Student: How does the starting nanobody sit on its target, a nucleotidyltransferase domain-containing protein from Clostridia?

Target: MALPYTLDQLQARLIPVFSRNRVRRATLFGSYSQGKATAQSDVDLLVDSGLHGLQFFGLLEDVCSSLECKVDLTDVKDVIPNSKIDQEIQRTGVLIYEQ

Starting design: EVQLVESGGGLVQPGGSLRLSCAASGFTLSKGITAWFRQAPGKEREGVSGISSVRDRTYYADSVKGRFTISSDNAKNTVYLQMNSLRPEDTAVYYCARREPGSGYGADLENFDYWGKGTLVTVSS

In silico complex, binder last:
């Protein structure tokens, strides 16, 4: 019933999580950013979090807990230039949160 | 009141094994994570491993991958760290920590809300 989320629904659920974790920026990409998501689609997120290790693991848990679907969360430090994910972010990315 | 009590530390020879326990009270293992940190003398505290009991998801620092295993027993409200193939550089005070979903991290910017008092692990011949 709640899936797929609208952009407004995603932002309402995620903004408190990003704020609490002091995430700098978050970009939605993939099917959700293109308006092509289904109930089975992953929410693909790129964050500039400044978090490492267990702190990033904690952010991931918070994001997964706030959403009722699969989440793919990647930090900007882990994106390899010209990789498939980098190209998809460049092609479809939509900024949804910035401090 | 949330409390975390670590046990299982001690003196062990290199190559040996220890199992640490973190008994939790005042909450149930649910959303959020429970983690192990360690701090050697003169060093910064570092993350070792973490577990999301609900999602059966785990994290390991590169320095311990393949040697340490984190697990939980939700019925006992306890998280374990099985430490195998121990090395002298694993010597540290090990702390259990809990990060609840939706909780802030107060004034100190740490992501973890609750901490145990620690248990000493010494790896020495």
């Amino acid at each position: 019933m709640a899936l797929p989320y609208t952009l407004d629904q995603l932002q309402a659920r995620l903004i408190p999580v990003f704020s609490r974790n002091r995430v700098r920026r978050a970009t939605l990409f993939g099917s959700y950013s293109q308006g092509k998501a289904t109930a089975q689609s992953d929410v693909d997120l790129l964050v500039d979090s400044g978090l490492h290790g267990l702190q990033f693991f904690g952010l991931l848990e918070d994001v997964c807990s706030s959403l009722e679907c699969k989440v793919d969360l990647t930090d900007v430090k882990d994106v390899i230039p010209n990789s498939k994910i980098d190209q998809e972010i460049q092609r479809t990315g939509v900024l949804i949160y910035e401090q | 009141e949330v409390q975390l009590v670590e046990s299982g530390g001690g003196l062990v020879q290199p190559g040996g094994s220890l199992r640490l326990s973190c008994a939790a009270s005042g909450f149930t293992l649910s959303k959020g994570i429970t983690a192990w940190f360690r701090q050697a003398p003169g060093k910064e505290r570092e993350g070792v491993s973490g577990i999301s009991s609900v999602r059966d998801r785990t994290y390991y620092a590169d320095s311990v991958k393949g040697r340490f295993t984190i697990s939980s027993d939700n019925a006992k409200n306890t998280v374990y760290l099985q430490m195998n193939s121990l090395r002298p550089e694993d010597t540290a005070v090990y702390y259990c920590a809990r990060r609840e979903p939706g909780s802030g991290y107060g004034a100190d910017l740490e992501n973890f809300d609750y901490w145990g008092k620690g248990t000493l692990v010494t790896v020495s011949s």

Tutor: It covers a mostly helical patch. Numbering each chain sequentially, binder Ile33, Arg57 and Tyr59 meet target Phe57, while binder Ala35, Phe37 and Phe112 meet target Leu54. Binder Arg55 and Arg99 form salt bridges with target Glu61 and Asp62, respectively. All structures and binding outcomes here are computed, not measured.

Student: With that as the baseline, is leucine in place of Ile33, plus histidine in place of Tyr105, harmful or helpful?

Tutor: Harmful, the prediction says. Leu33 keeps target Phe57 but loses Glu61. Tyr105 lies against target Arg20, Asn21 and Arg22, whereas the smaller histidine only grazes Arg20 and Asn21. Either loss could matter.

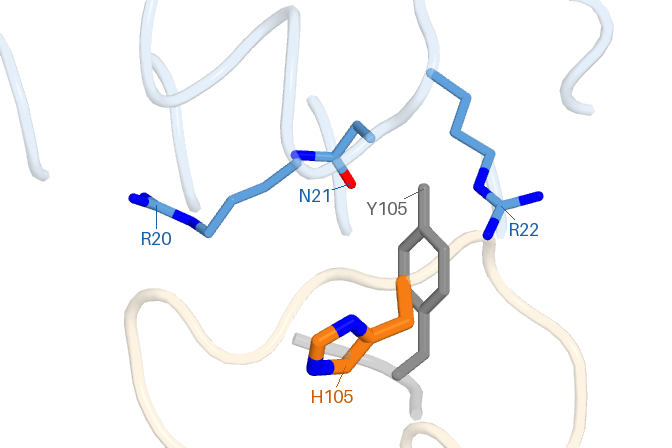
Histidine in place of Tyr105 near target Arg20, Asn21 and Arg22, with the old side chain gray, the new orange and target residues blue. Dashes in these pictures mark polar contacts in a single prediction; the description keeps to bonds found in a majority of the models.

Student: Do isoleucine in place of Arg57 and glutamine in place of Gly102 make the binder stickier?

Tutor: No, less sticky, as modelled. Gln102 adds hydrogen bonds to target Arg20 and the Asp62 backbone, but the shorter Ile57 touches target Phe57 without reaching Leu60. Binder Arg55 also loses its bond to the target's Cys64 backbone, and Tyr105 leaves target Asn21. These losses may outweigh the gains.

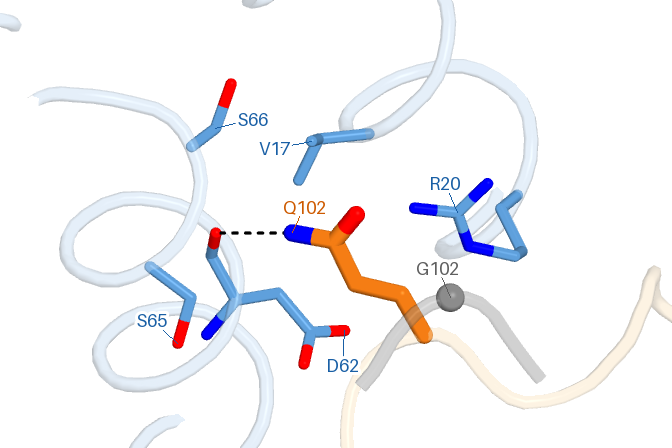
Glutamine in place of Gly102, with target Arg20, Asp62 and Ser65.

Student: Where does arginine in place of Ser52, with glutamate in place of Arg55, stand against the baseline?

Tutor: Behind it in predicted binding. Ser52 hydrogen-bonds to target Glu61, and Arg52 forms a salt bridge there instead. But Glu55 gives up the old arginine's bonds to target Glu61, Cys64 and Ser65, and its negative charge probably suits the acidic neighborhood poorly.

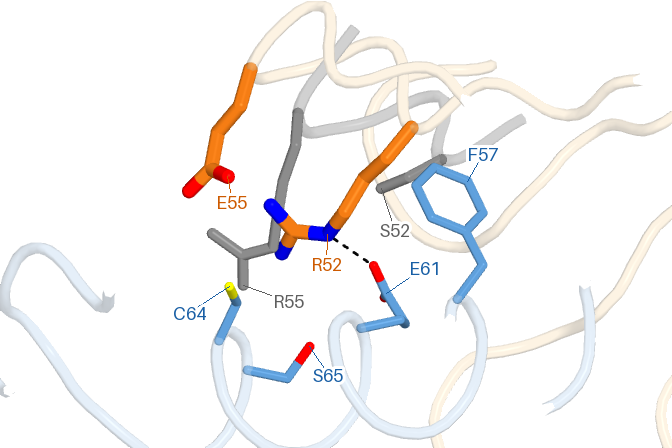
Arginine in place of Ser52 and glutamate in place of Arg55, with target Phe57, Glu61, Cys64 and Ser65.

Student: Is tyrosine in place of Gly50, with arginine in place of Asn111, harmful or helpful?

Tutor: Very harmful, apparently: no reliable complex is predicted. Gly50 lies just beside target Leu54 and Phe57, where a ring may not fit. Asn111 only brushes target Asn21 and Gln55, though its replacement could contribute.

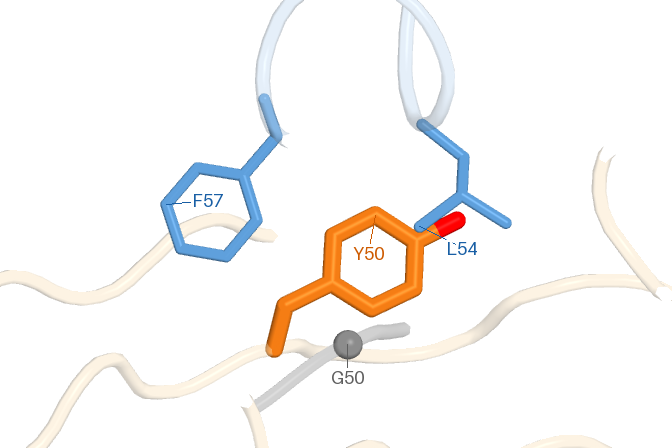
Tyrosine in place of Gly50, with target Leu54 and Phe57.

Student: Do arginine in place of Gly102 and serine in place of Tyr105 make it stickier?

Tutor: Yes, stickier by prediction, and this becomes the baseline. Arg102 rests against target Asp62, which glycine hardly touches. Its positive charge plausibly suits that acid, though no salt bridge appears. Ser105 abandons the tyrosine's contacts, and Arg55 loses its bond to target Cys64. Neither replacement can take sole credit.

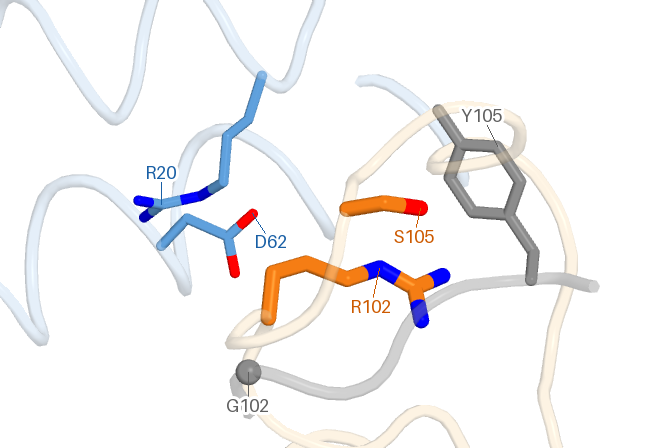
Arginine in place of Gly102 and serine in place of Tyr105 near target Arg20 and Asp62, with the old binder laid onto the new pose.

Student: Where does histidine in place of Ile33, with tyrosine in place of Ser52, stand?

Tutor: Far behind in the predictions, with no trustworthy pose. Ile33 fits against target Phe57 and Glu61, and little Ser52 bonds to that same glutamate. Rings at both positions may crowd this spot.

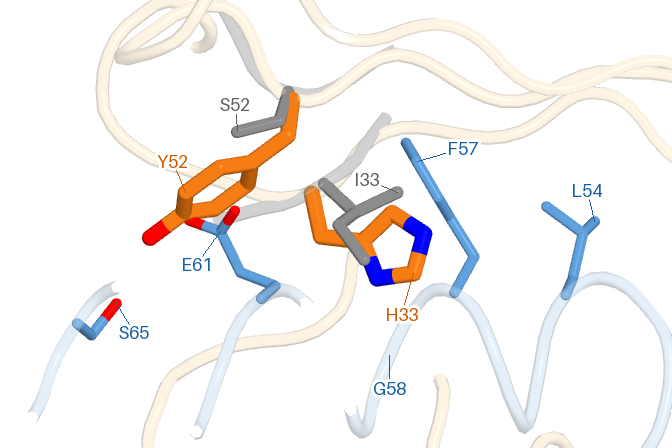
Histidine in place of Ile33 and tyrosine in place of Ser52, laid onto the earlier pose near target Phe57 and Glu61.

Student: Is lysine in place of Ile33, with phenylalanine in place of Tyr59, harmful or helpful?

Tutor: Predicted to be very harmful, leaving the pose uncertain. Phenylalanine keeps the ring that covers target Gly53, Leu54 and Phe57, so I suspect the lysine more, since it brings charge to a greasy contact. The lost hydroxyl could matter too.

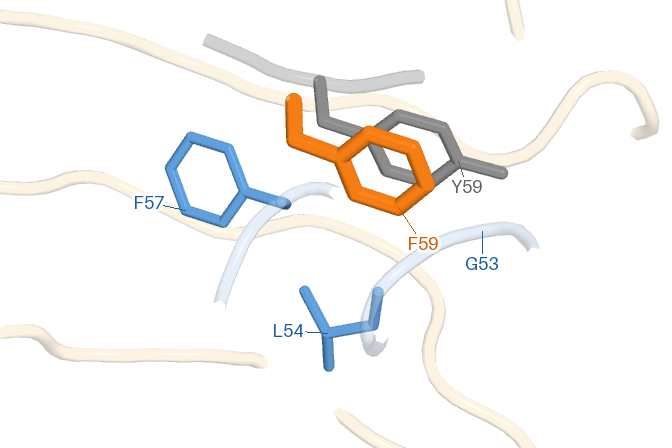
Phenylalanine in place of Tyr59, with target Gly53, Leu54 and Phe57.

Student: Do tryptophan in place of Ile51 and aspartate in place of Gly104 make it stickier?

Tutor: No, it is expected to be less sticky. Either residue at 51 merely skims target Phe57, and Asp104 loses only a faint touch on target Arg20. The contacts don't explain the drop.

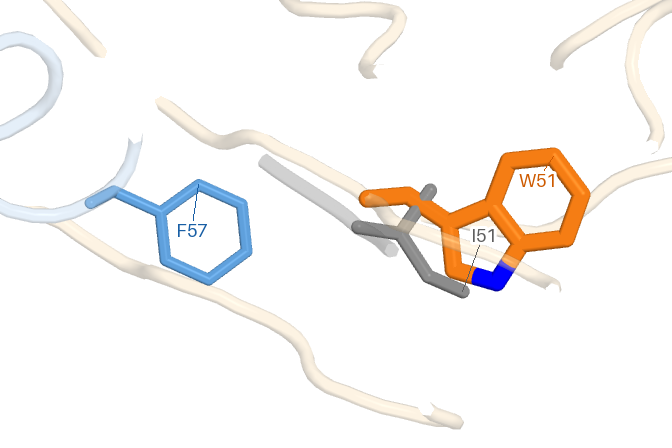
Tryptophan in place of Ile51, with target Phe57.

Student: Where does arginine in place of Tyr59, with threonine in place of Arg102, stand?

Tutor: Far behind, as computed, and without a dependable pose. The design trades the ring on target Leu54 and Phe57 for a charge, and removes the arginine beside target Asp62. Both could hurt.

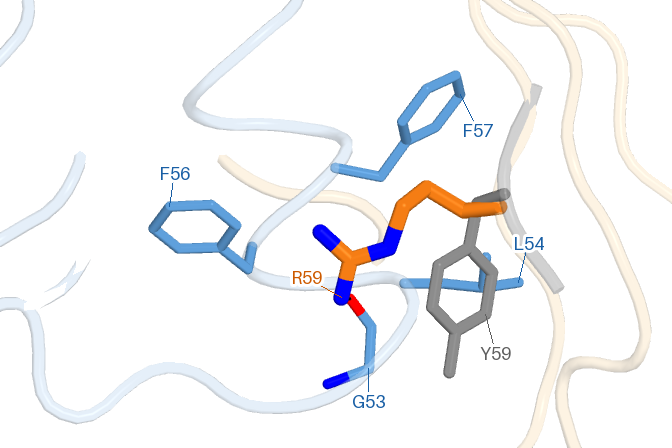
Arginine in place of Tyr59, with target Gly53, Leu54 and Phe57.

Student: Is serine in place of both Thr58 and Tyr59 harmful or helpful?

Tutor: Harmful, by the prediction. Binder position 58 hardly meets the target either way. Ser59 still touches target Phe57 but loses Gly53 and Leu54, suggesting that the ring's breadth matters.

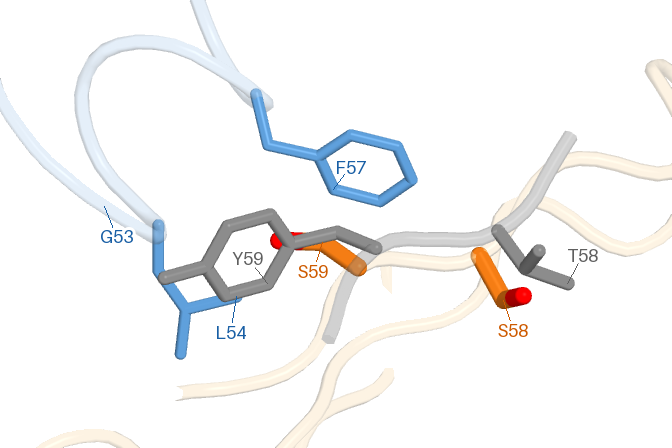
Serine in place of Thr58 and Tyr59, with target Gly53, Leu54 and Phe57.

Student: Do lysine in place of Gly50 and isoleucine in place of Arg57 make it stickier?

Tutor: No, far less sticky in the modelling, with no convincing pose. The earlier design with Ile57 still docks, so suspicion falls on Lys50, long and charged beside target Leu54 and Phe57.

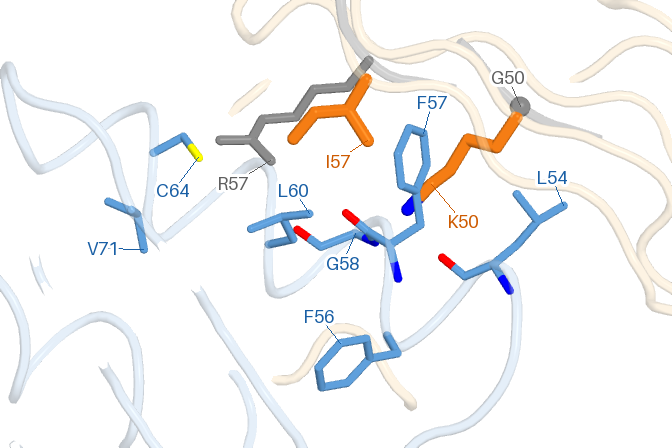
Lysine in place of Gly50 and isoleucine in place of Arg57, laid onto the earlier pose near target Leu54, Phe57 and Leu60.

Student: Where does arginine in place of Val54, with phenylalanine in place of Arg55, stand?

Tutor: Ahead in predicted binding, so it becomes the baseline. Phe55 gives up the salt bridge to target Glu61 and the hydrogen bond to Ser65, and lies against both residues and Cys64. Arg54 lightly touches target Ser65 and Glu68, where valine has no steady contact. The ring's fit may drive the gain, but charge near Glu68 could also help.

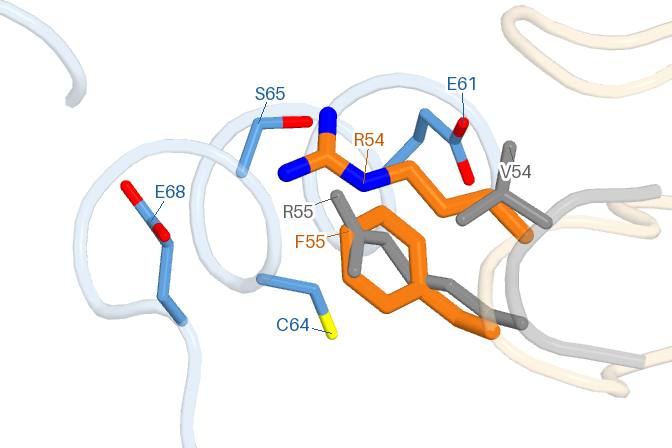
Arginine in place of Val54 and phenylalanine in place of Arg55, with target Glu61, Cys64, Ser65 and Glu68.

Student: Is tyrosine in place of Arg57, with glycine in place of Arg102, harmful or helpful?

Tutor: Harmful, the computation suggests. Arg57 by now also bonds to the target's Val71 backbone. Tyr57 keeps its contacts and adds target Cys64 and Lys70, while Gly102 swaps side-chain contact with target Asp62 for a backbone hydrogen bond. Each replacement removes a positive charge near an acidic surface, which may cost more than the new contacts repay.

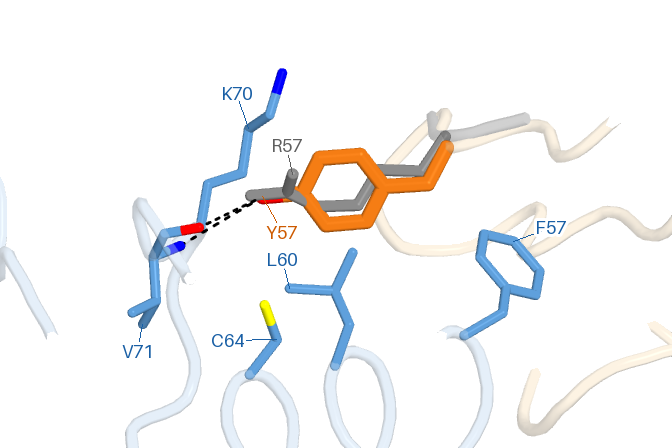
Tyrosine in place of Arg57, with target Phe57, Leu60, Cys64, Lys70 and Val71.

Student: Does tyrosine in place of Arg57, with lysine in place of Arg99, make it stickier?

Tutor: No, predicted binding weakens. Tyr57 makes the same contacts, but Lys99 holds neither Arg99's salt bridge to target Asp62 nor its bond to the Gly58 backbone. Binder Phe112 also leaves target Leu54, although binder Ser105 and Gly106 gain hydrogen bonds. Charge alone seems insufficient at 99, but the tyrosine may share the blame.

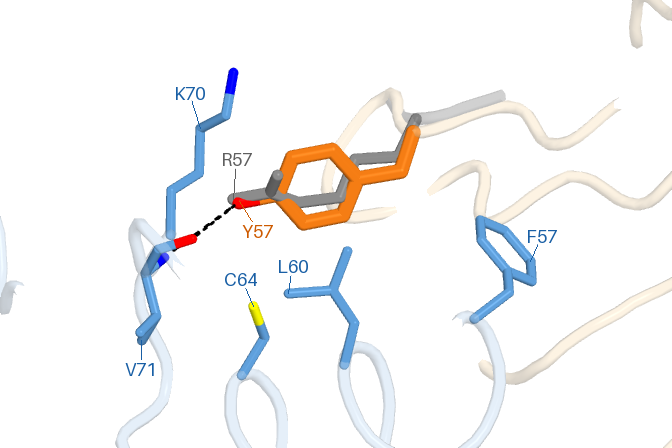
Tyrosine in place of Arg57, with target Phe57, Leu60, Cys64, Lys70 and Val71.

Student: Where does valine in place of Ile51, with phenylalanine in place of Thr58, stand?

Tutor: About level in the predictions, so the baseline stays. Both positions only graze target Phe57, before and after, which may explain their tolerance.

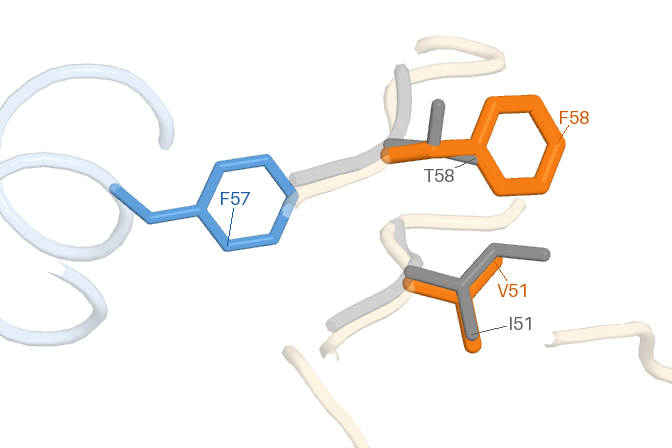
Valine in place of Ile51 and phenylalanine in place of Thr58, with target Phe57.

Student: Is arginine in place of Ile33, with asparagine in place of Gly50, harmful or helpful?

Tutor: Very harmful, apparently, with no credible pose predicted. Both put larger, polar groups beside target Phe57, probably disturbing the close nonpolar fit that isoleucine and glycine allow.

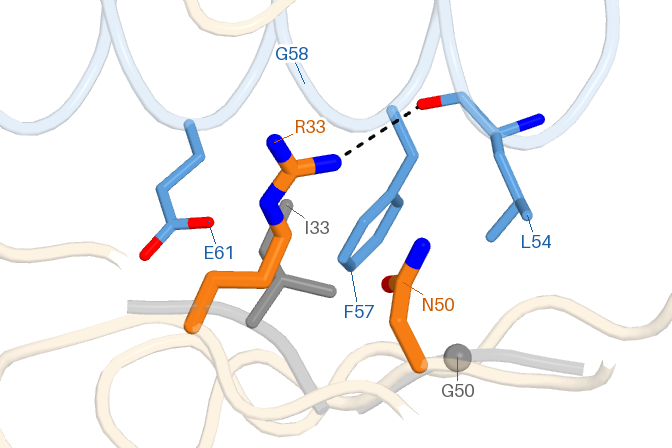
Arginine in place of Ile33 and asparagine in place of Gly50, with target Leu54, Phe57, Gly58 and Glu61.

Student: Which design is best overall?

Tutor: The one carrying Arg54, Phe55, Arg102 and Ser105. It has a confidently modelled interface and is predicted to bind far better than the start.

Final design: EVQLVESGGGLVQPGGSLRLSCAASGFTLSKGITAWFRQAPGKEREGVSGISSRFDRTYYADSVKGRFTISSDNAKNTVYLQMNSLRPEDTAVYYCARREPRSGSGADLENFDYWGKGTLVTVSS

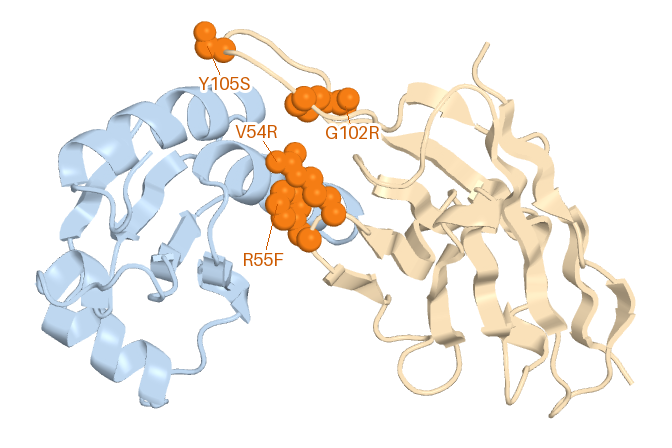
The whole final complex, with the target pale blue, the binder pale orange and side chains that differ from the start as orange spheres.

Student: What does this target want from a binder?

Tutor: The predictions favor nonpolar cover for target Leu54 and Phe57, supplied by binder Ile33, Ala35, Phe37, Tyr59 and Phe112, with glycine at 50 leaving room. At target Glu61, they favor a small hydrogen-bonding Ser52 and a ring at 55, accompanied by Arg54. They favor arginine at 57, reaching target Leu60 and Val71, and at 99 and 102, facing target Asp62. At the edge, binder Asp108 and Glu110 meet target Arg20 and Arg22.

They disfavor bulk at 50, charged or polar groups at 33, losing the ring at 59 and an acid at 55. Because replacements come in pairs, each of these preferences is an inference.